# Shaping a nanobody against a YppE family protein

Our target is a YppE family protein: MDYENVRSATNDLIRLNNRCNEIFEETRRNDKEPDFYQQVKPFADEVQGTSEKWLELMGNWIKKENPRYIHLIQCIQTVENLNMIAVQAFYPKTSYNRFKSHYQSVDFQLKNILKHVSDCVHGN

Our starting nanobody, numbered sequentially along its chain, is: QVQLQESGGGLVQAGGSLRLSCAASGTSVSRNIMGWYRQAPGKEREFVATISKLGIRVYADSVKGRFTISRDNAKNTVYLQMNSLKPEDTAVYYCAVFELDEGGDPDELAYWGQGTQVTVSS

Predicted structure:
Amino acid sequence: MDYENVRSATNDLIRLNNRCNEIFEETRRNDKEPDFYQQVKPFADEVQGTSEKWLELMGNWIKKENPRYIHLIQCIQTVENLNMIAVQAFYPKTSYNRFKSHYQSVDFQLKNILKHVSDCVHGN
Amino acid sequence: QVQLQESGGGLVQAGGSLRLSCAASGTSVSRNIMGWYRQAPGKEREFVATISKLGIRVYADSVKGRFTISRDNAKNTVYLQMNSLKPEDTAVYYCAVFELDEGGDPDELAYWGQGTQVTVSS
């Protein structure tokens, strides 16, 4: 059963999303353009790889358990937003409001998924 | 007004290939999540493949390695290349666009084509 793997992978994405927000706040303090190959690409690649693994796990879990409140398209949207802000976090020109909106949306969706996965295990 | 028109379905023997096309109007295949779903008789519509705005591709396990989603932004068209077809792939295939907004309700406007029949004979 993929339940524990789904929980672990979801927590990994929550941590990466928080790192996006930390990077963004540092970027705004420093007001400096990043080095793409030394800074942006390594982090973006980590987010991409981790989120691809998560989507694979979610797809399998959704097909097997057919959960009522978790939709694959929302998982794809969440990964899209996470991968987008993983890059945008490094650039001083990124809109504060747009970034925070995406960051908060990703956080909400991942925590909602974590809650529903936990409810399935506890018989809720 | 969003319209999606699928084509390229048909009858094919197991092991064969087909390429489905989905021509979009009233929306942009490059600015939205595009997907393929299928529905076999007596079953619910199931996910096949998506391609995101950034080009992230996701596939159902049952088709991974055999199917490839792609798009041509100049023609505003999404494709599904289906190789090594099996009788289990027999279904009506639907194109979908998900016009989701940043910062808004994640649910959004899903628009569906009329579907194209794929029949794989054993």
């Amino acid at each position: 059963m993929d339940y524990e793997n789904v929980r672990s992978a979801t927590n990994d994405l929550i941590r990466l999303n928080n790192r996006c927000n930390e990077i963004f706040e540092e970027t705004r303090r420093n007001d400096k353009e990043p080095d793409f190959y030394q800074q942006v690409k390594p982090f973006a690649d980590e987010v991409q790889g981790t989120s691809e693994k998560w989507l694979e796990l979610m797809g399998n879990w959704i097909k097997k358990e057919n959960p009522r409140y978790i939709h694959l398209i929302q998982c794809i949207q969440t990964v899209e937003n996470l991968n987008m802000i993983a890059v945008q976090a490094f650039y001083p020109k990124t809109s504060y409001n747009r970034f925070k909106s995406h960051y908060q949306s990703v956080d909400f969706q991942l925590k909602n998924i974590l809650k529903h996965v936990s409810d399935c295990v506890h018989g809720n | 007004q969003v319209q999606l028109q699928e084509s390229g379905g048909g009858l094919v023997q197991a092991g064969g290939s087909l390429r489905l096309s989905c021509a979009a109007s009233g929306t942009s295949v490059s600015r939205n999540i595009m997907g393929w779903y299928r529905q076999a008789p007596g079953k619910e519509r199931e996910f096949v493949a998506t391609i995101s705005k950034l080009g992230i591709r996701v596939y159902a396990d049952s088709v991974k390695g055999r199917f490839t989603i792609s798009r041509d932004n100049a023609k505003n068209t999404v494709y599904l290349q289906m190789n090594s077809l099996k009788p289990e792939d027999t279904a009506v295939y639907y194109c979908a666009v998900f016009e989701l907004d940043e910062g808004g309700d994640p649910d959004e406007l899903a628009y569906w084509g009329q579907g194209t029949q794929v029949t794989v004979s054993s």

All the structures and binding outcomes here are computed, and none has been measured.

## CDR3 and the neighbouring loops

We begin with Phe98→Tyr in the binder, and predicted binding is worse than that of the starting design. Phe98, in CDR3, rests against target Ile73. Tyrosine adds only a hydroxyl, yet the mutant cannot be placed reliably on the target. Perhaps a polar group is unwelcome beside that hydrocarbon side chain. The starting design remains our template, meaning the best design so far, from which each mutant is made.

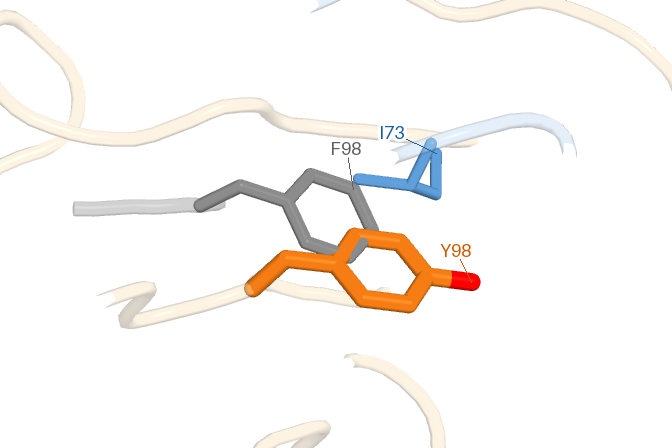
Phe98→Tyr beside target Ile73, with the old side chain in gray, the new one in orange and the target in blue. Dashes in these pictures mark polar contacts in a single prediction; the discussion ignores those that don't recur across predictions.

Next, Ser52→Gln + Glu102→Leu severely compromises predicted affinity for the target. In the template, Ser52 of CDR2 hydrogen-bonds to target Glu80, while Glu102 of CDR3 only grazes target His102. The mutant has no dependable pose. Glutamine may be too long to make serine's bond, but we cannot separate that from the loss of charge at position 102.

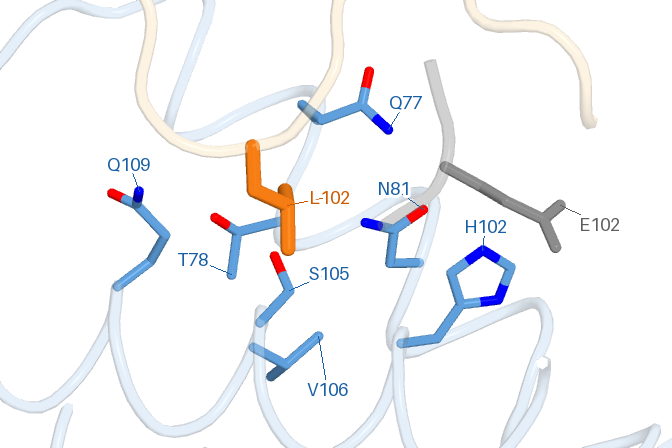
Glu102→Leu, laid onto the template's pose, near target Gln77, Asn81, His102 and Ser105.

With Glu102→Trp alone, the modelled interaction is essentially unaffected. Glutamate brushes target His102, and tryptophan, for all its size, only skims target Gln77, His102 and Ser105. A large ring seems to earn little when it finds nothing to settle against. We keep glutamate.

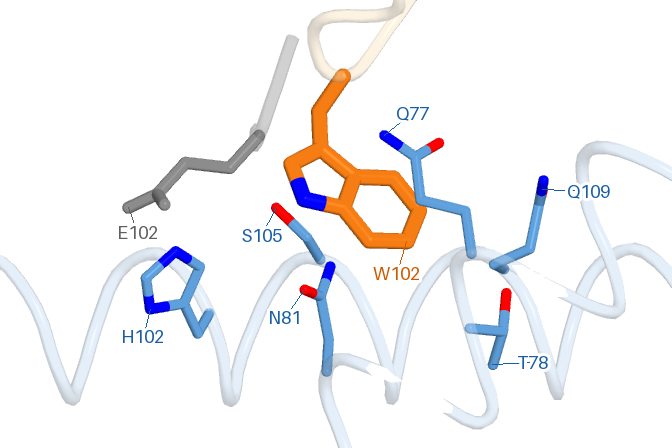
Glu102→Trp, with the template laid onto the mutant's pose, near target Gln77, His102 and Ser105.

Engineered into the template, Phe98→Ile + Pro106→Thr is predicted to loosen binding greatly. The pair removes the ring that lies on target Ile73, along with a CDR3 proline that just reaches target Gln74, and no trustworthy complex emerges. Isoleucine is still hydrophobic, so its branched shape could be the trouble, although losing proline could also change the loop.

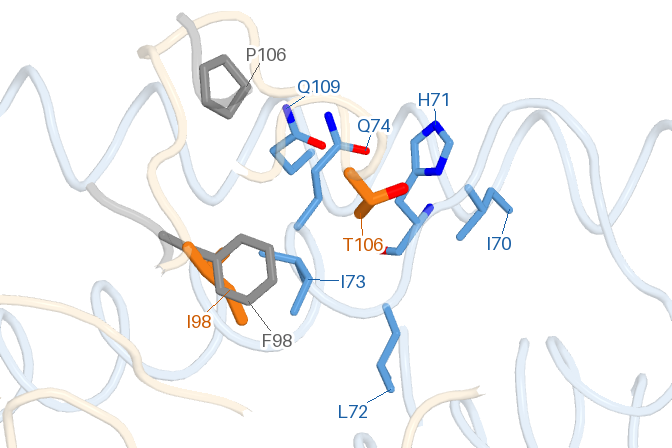
Phe98→Ile + Pro106→Thr, laid onto the template's pose, near target Leu72, Ile73 and Gln74.

In this binder, Ile33→Val + Ile56→Asn sharply reduces computed binding. Ile33 of CDR1 sits against target Ile76 and Gln77, and Ile56 of CDR2 lightly touches target Val79, Glu80 and Asn83. One side chain gets shorter and the other turns polar. We have no reliable pose to inspect, but giving up nonpolar surface in both loops is a plausible cost.

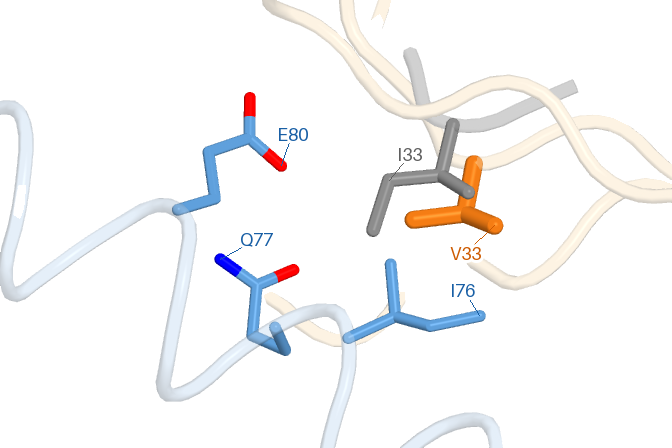
Ile33→Val beside target Ile76, Gln77 and Glu80.

Taken on its own, Phe98→Asp appears to disfavor binding strongly in the prediction. The ring that covers target Ile73 becomes a short, charged side chain, and the binder's placement becomes uncertain. A carboxylate is costly to pull out of water, and an isoleucine presumably offers it nothing in return.

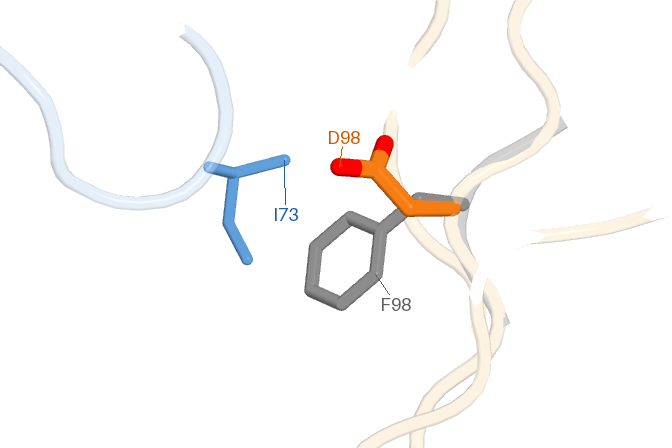
Phe98→Asp, laid onto the template's pose, beside target Ile73.

## Framework and loops along the target helix

Now consider Val58→Tyr + Leu100→His, where predicted binding is worse than the template's. In CDR2, Val58 contacts target Leu55, whereas tyrosine lies against target Leu72 and Ile76. In CDR3, Leu100 packs against target Ile73 and Gln77, and histidine trades that for a backbone hydrogen bond with the same glutamine. Binder Ile33 also loses its contact with target Ile76. The new contacts apparently fail to repay the lost packing, though we cannot say which replacement is responsible.

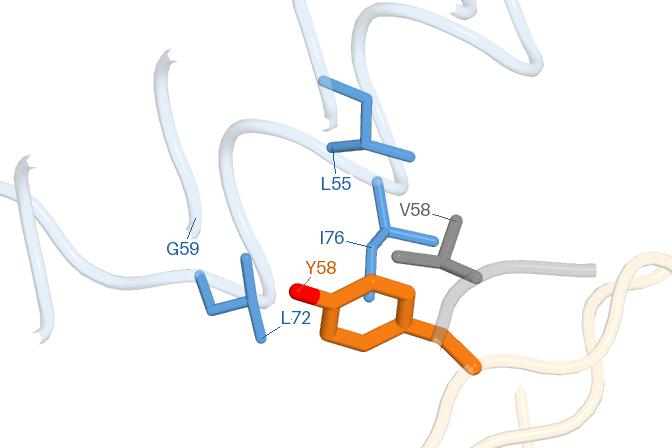
Val58→Tyr among target Leu55, Gly59, Leu72 and Ile76.

The Ile33→Val + Phe98→Tyr mutant heavily compromises expected affinity. These modest chemical changes affect the binder's packing on target Ile76 and Gln77, and on target Ile73, respectively, and they leave no convincing pose. Because the drop is larger than with Phe98→Tyr alone, shortening Ile33 seems to carry its own cost, at least alongside that tyrosine.

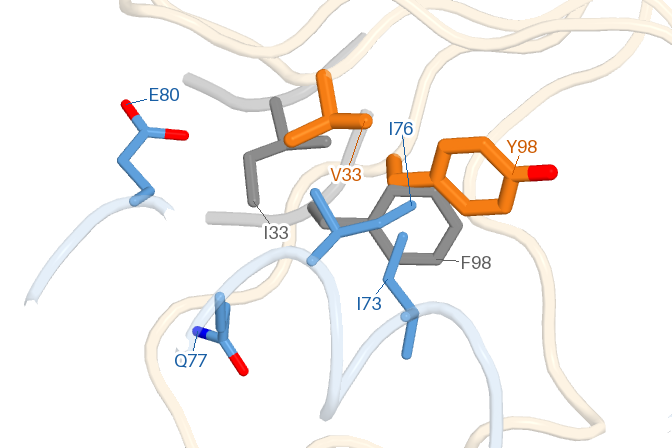
Ile33→Val + Phe98→Tyr beside target Ile73, Ile76, Gln77 and Glu80.

For Leu54→Thr + Leu100→Ile, the computed interaction with the target is about the same. In CDR2, threonine keeps Leu54's packing and backbone hydrogen bond with target Glu80, and adds a bond through its hydroxyl. Isoleucine at 100 meets target Ile73 and Gln77 just as leucine does. Notice that an extra hydrogen bond need not bring a net gain, possibly because its partners must first give up water. The template stays.

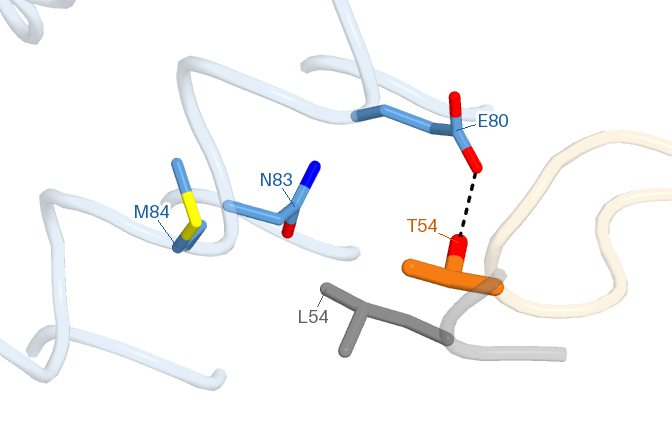
Leu54→Thr beside target Glu80, Asn83 and Met84.

Built into the template, Lys53→Glu + Ile56→Asn loosens modelled binding dramatically. Binder Lys53 lies against target Glu80 and makes a backbone hydrogen bond to it, so a glutamate here could bring like charges together. Asparagine also replaces the nonpolar side chain near target Val79. Both mutants carrying Ile56→Asn fare badly, but neither isolates it or gives a pose we can trust.

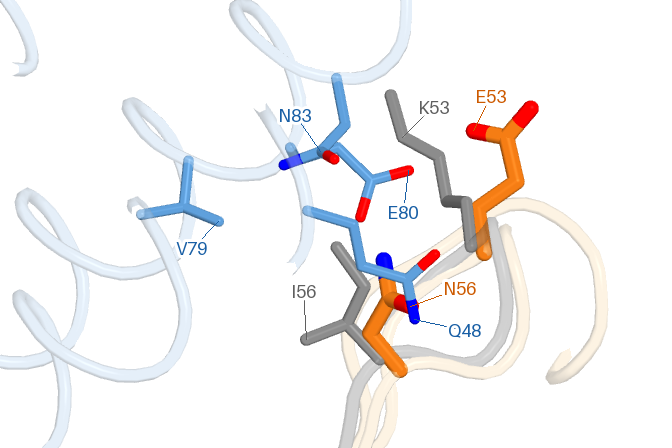
Lys53→Glu + Ile56→Asn, laid onto the template's pose, near target Gln48, Val79, Glu80 and Asn83.

## Around target Ile73 and Glu80

Back in CDR3, Phe98→Met greatly reduces predicted binding. Methionine is nonpolar and might seem a fair partner for target Ile73, but no well-defined complex results. Taken with tyrosine and aspartate, this suggests that the position wants phenylalanine's particular combination of a flat, rigid ring and no polar group.

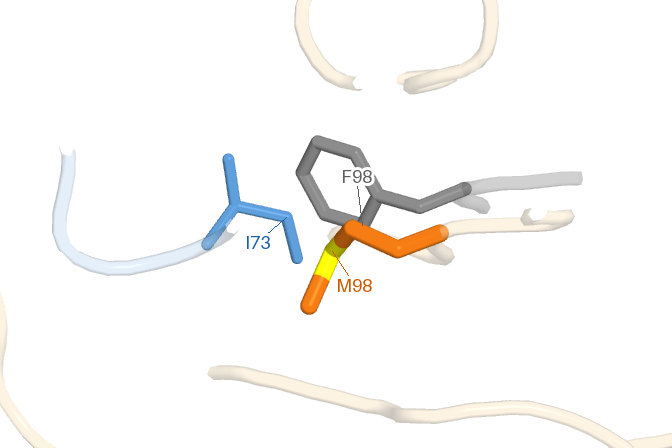
Phe98→Met beside target Ile73.

Taken together, Leu54→His + Pro106→Glu appears to weigh heavily against computed binding. A polar ring replaces the leucine lying on target Glu80, and a negative charge replaces the proline at the edge of target Gln74. The mutant's position is unresolved, so the contacts cannot tell us which change does the damage.

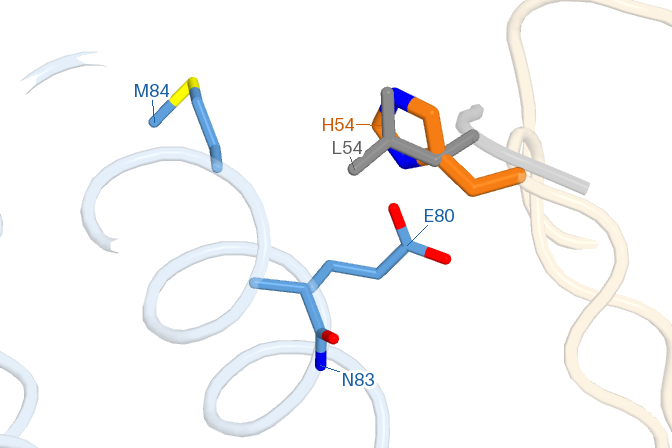
Leu54→His beside target Glu80, Asn83 and Met84.

After Ile33→Phe, binding is expected to be worse than the template's. Isoleucine fits against target Ile76 and Gln77, while the phenylalanine mutant finds no secure placement. The ring may be too bulky. Since both mutants with the smaller valine also lose ground, isoleucine may be close to the size this spot accommodates.

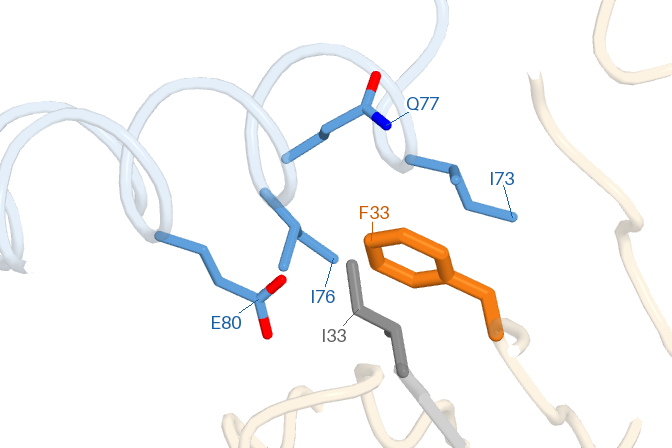
Ile33→Phe among target Ile73, Ile76, Gln77 and Glu80.

The Lys53→Pro replacement boosts predicted affinity for the target. Proline has no backbone NH to donate, and lysine's backbone hydrogen bond to target Glu80 disappears. Yet proline still nestles against that glutamate, and binder Ile56 now packs against target Val79. We can infer that proline's restricted backbone favors a CDR2 shape worth more than the lost bond. This mutant becomes the template.

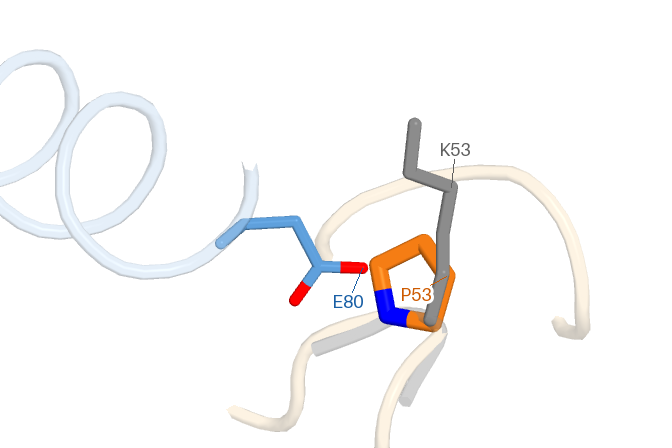
Lys53→Pro beside target Glu80.

## The loops facing target Gln77 and its neighbours

When we add Pro106→Leu, the modelled interaction benefits. Where proline hardly reaches target Gln74, leucine lies against target Ile73 and Gln77. The contacts around it change too: binder Gly104 gains backbone hydrogen bonds to target Gln77 and Asn81, and binder Asp105 bonds to target Gln77, although binder Leu100 stops packing against that residue. The gain probably reflects both leucine's nonpolar surface and a loop freed to settle differently. We carry Leu106 forward with Pro53.

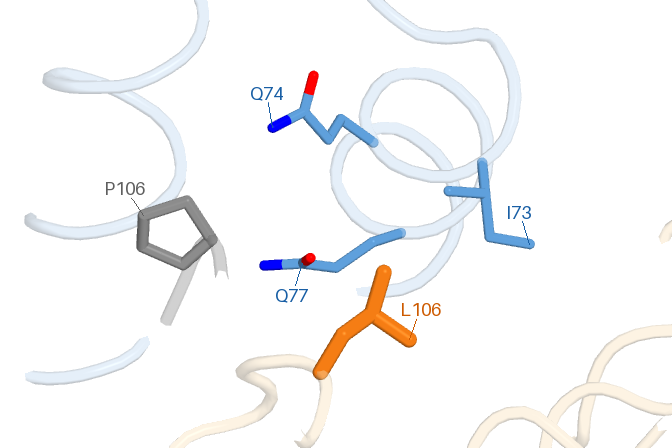
Pro106→Leu, with the template laid onto the mutant's pose, near target Ile73, Gln74 and Gln77.

Engineered into this template, Glu108→Tyr loosens predicted binding. Glu108, in CDR3, has no lasting contact with the target, whereas tyrosine reaches target Ile73. The mutant also picks up a salt bridge from binder Lys64 to target Glu56, a backbone bond from binder Gly104 to target Ser105, and packing of binder Leu106 against target Gln109. But Gly104 loses its bonds to target Gln77 and Asn81, and binder Asp105 loses its bond to target Gln77. That polar network may matter more than the contacts that replace it, and we keep Glu108.

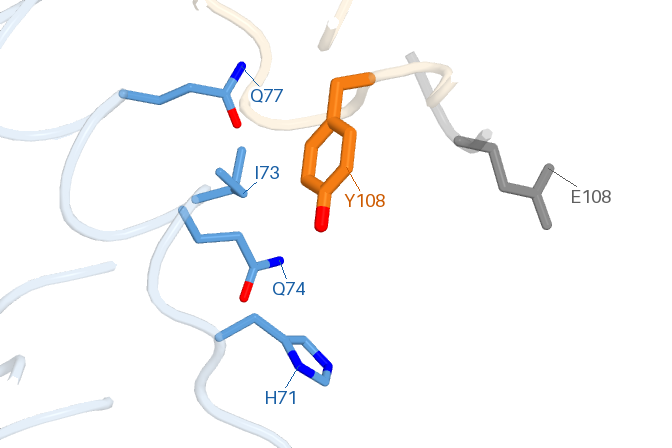
Glu108→Tyr, with the template laid onto the mutant's pose, near target His71, Ile73, Gln74 and Gln77.

In this binder, Ser52→Thr + Asp105→Gly boosts computed binding. Threonine preserves serine's hydrogen bond and packing with target Glu80. Glycine gives up aspartate's hydrogen bonds to target Gln77 and Ser105, and only brushes the glutamine. Meanwhile, binder Gly103 gains a backbone hydrogen bond to target Ser101, and binder Glu108 bonds to target Gln74. Glycine may let CDR3 fit more comfortably, or threonine may steady CDR2, but the credit belongs to the pair. Both are kept.

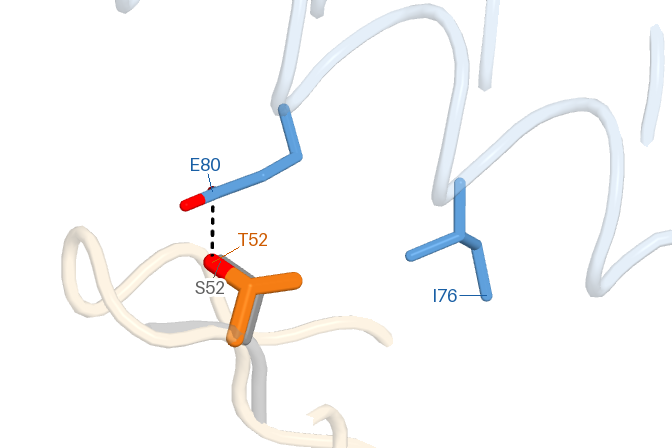
Ser52→Thr beside target Ile76 and Glu80.

## The interface as a whole

The best design overall carries Ser52→Thr + Lys53→Pro + Asp105→Gly + Pro106→Leu. It is predicted to bind far better than the starting nanobody, and its interface is modelled with confidence.

Its sequence is: QVQLQESGGGLVQAGGSLRLSCAASGTSVSRNIMGWYRQAPGKEREFVATITPLGIRVYADSVKGRFTISRDNAKNTVYLQMNSLKPEDTAVYYCAVFELDEGGGLDELAYWGQGTQVTVSS

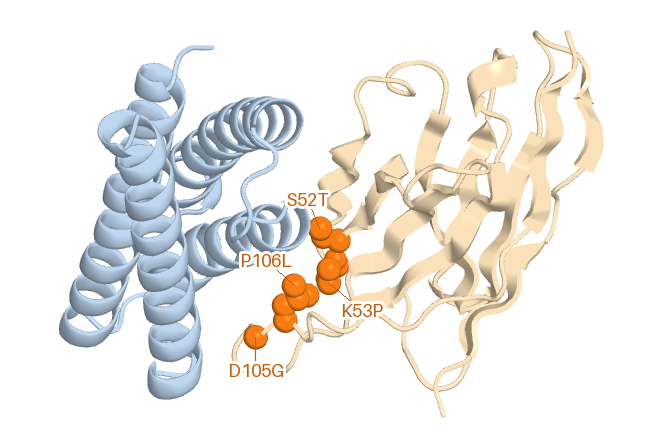
The final complex, with the target in pale blue, the binder in pale orange and the side chains that differ from the start as orange spheres.

So what does this target want from a binder? The predictions favor well-fitted nonpolar side chains over target Leu72, Ile73 and Ile76. Framework Phe47 covers target Leu72, and binder Thr50 and Val58 meet target Ile76. Binder Ile33, Phe98 and Leu106 gather on target Ile73, with Ile33 and Leu106 also lying against target Gln77.

At target Glu80, they favor a small hydroxyl side chain at binder position 52, proline at 53 and a backbone hydrogen bond from 54. Binder Leu54 and Ile56 extend the packing across target Val79, Asn83 and Met84.

In CDR3, they favor a glycine-rich stretch that bonds through its backbone, with Gly103 reaching target Ser101 and Gly104 reaching target Gln77, Asn81 and His102. Binder Glu108 bonds to target Gln74. Binder Glu102 forms a salt bridge with target Arg98, though that position tolerates tryptophan in the starting design.

The predictions argue against replacing Phe98, resizing Ile33 or putting tyrosine at 108. More tentatively, since the evidence comes from paired replacements, they discourage a long side chain at 52, a negative charge at 53 and a polar residue at 56. Above all, they favor judging a new contact by what happens to the rest of the loop when it forms.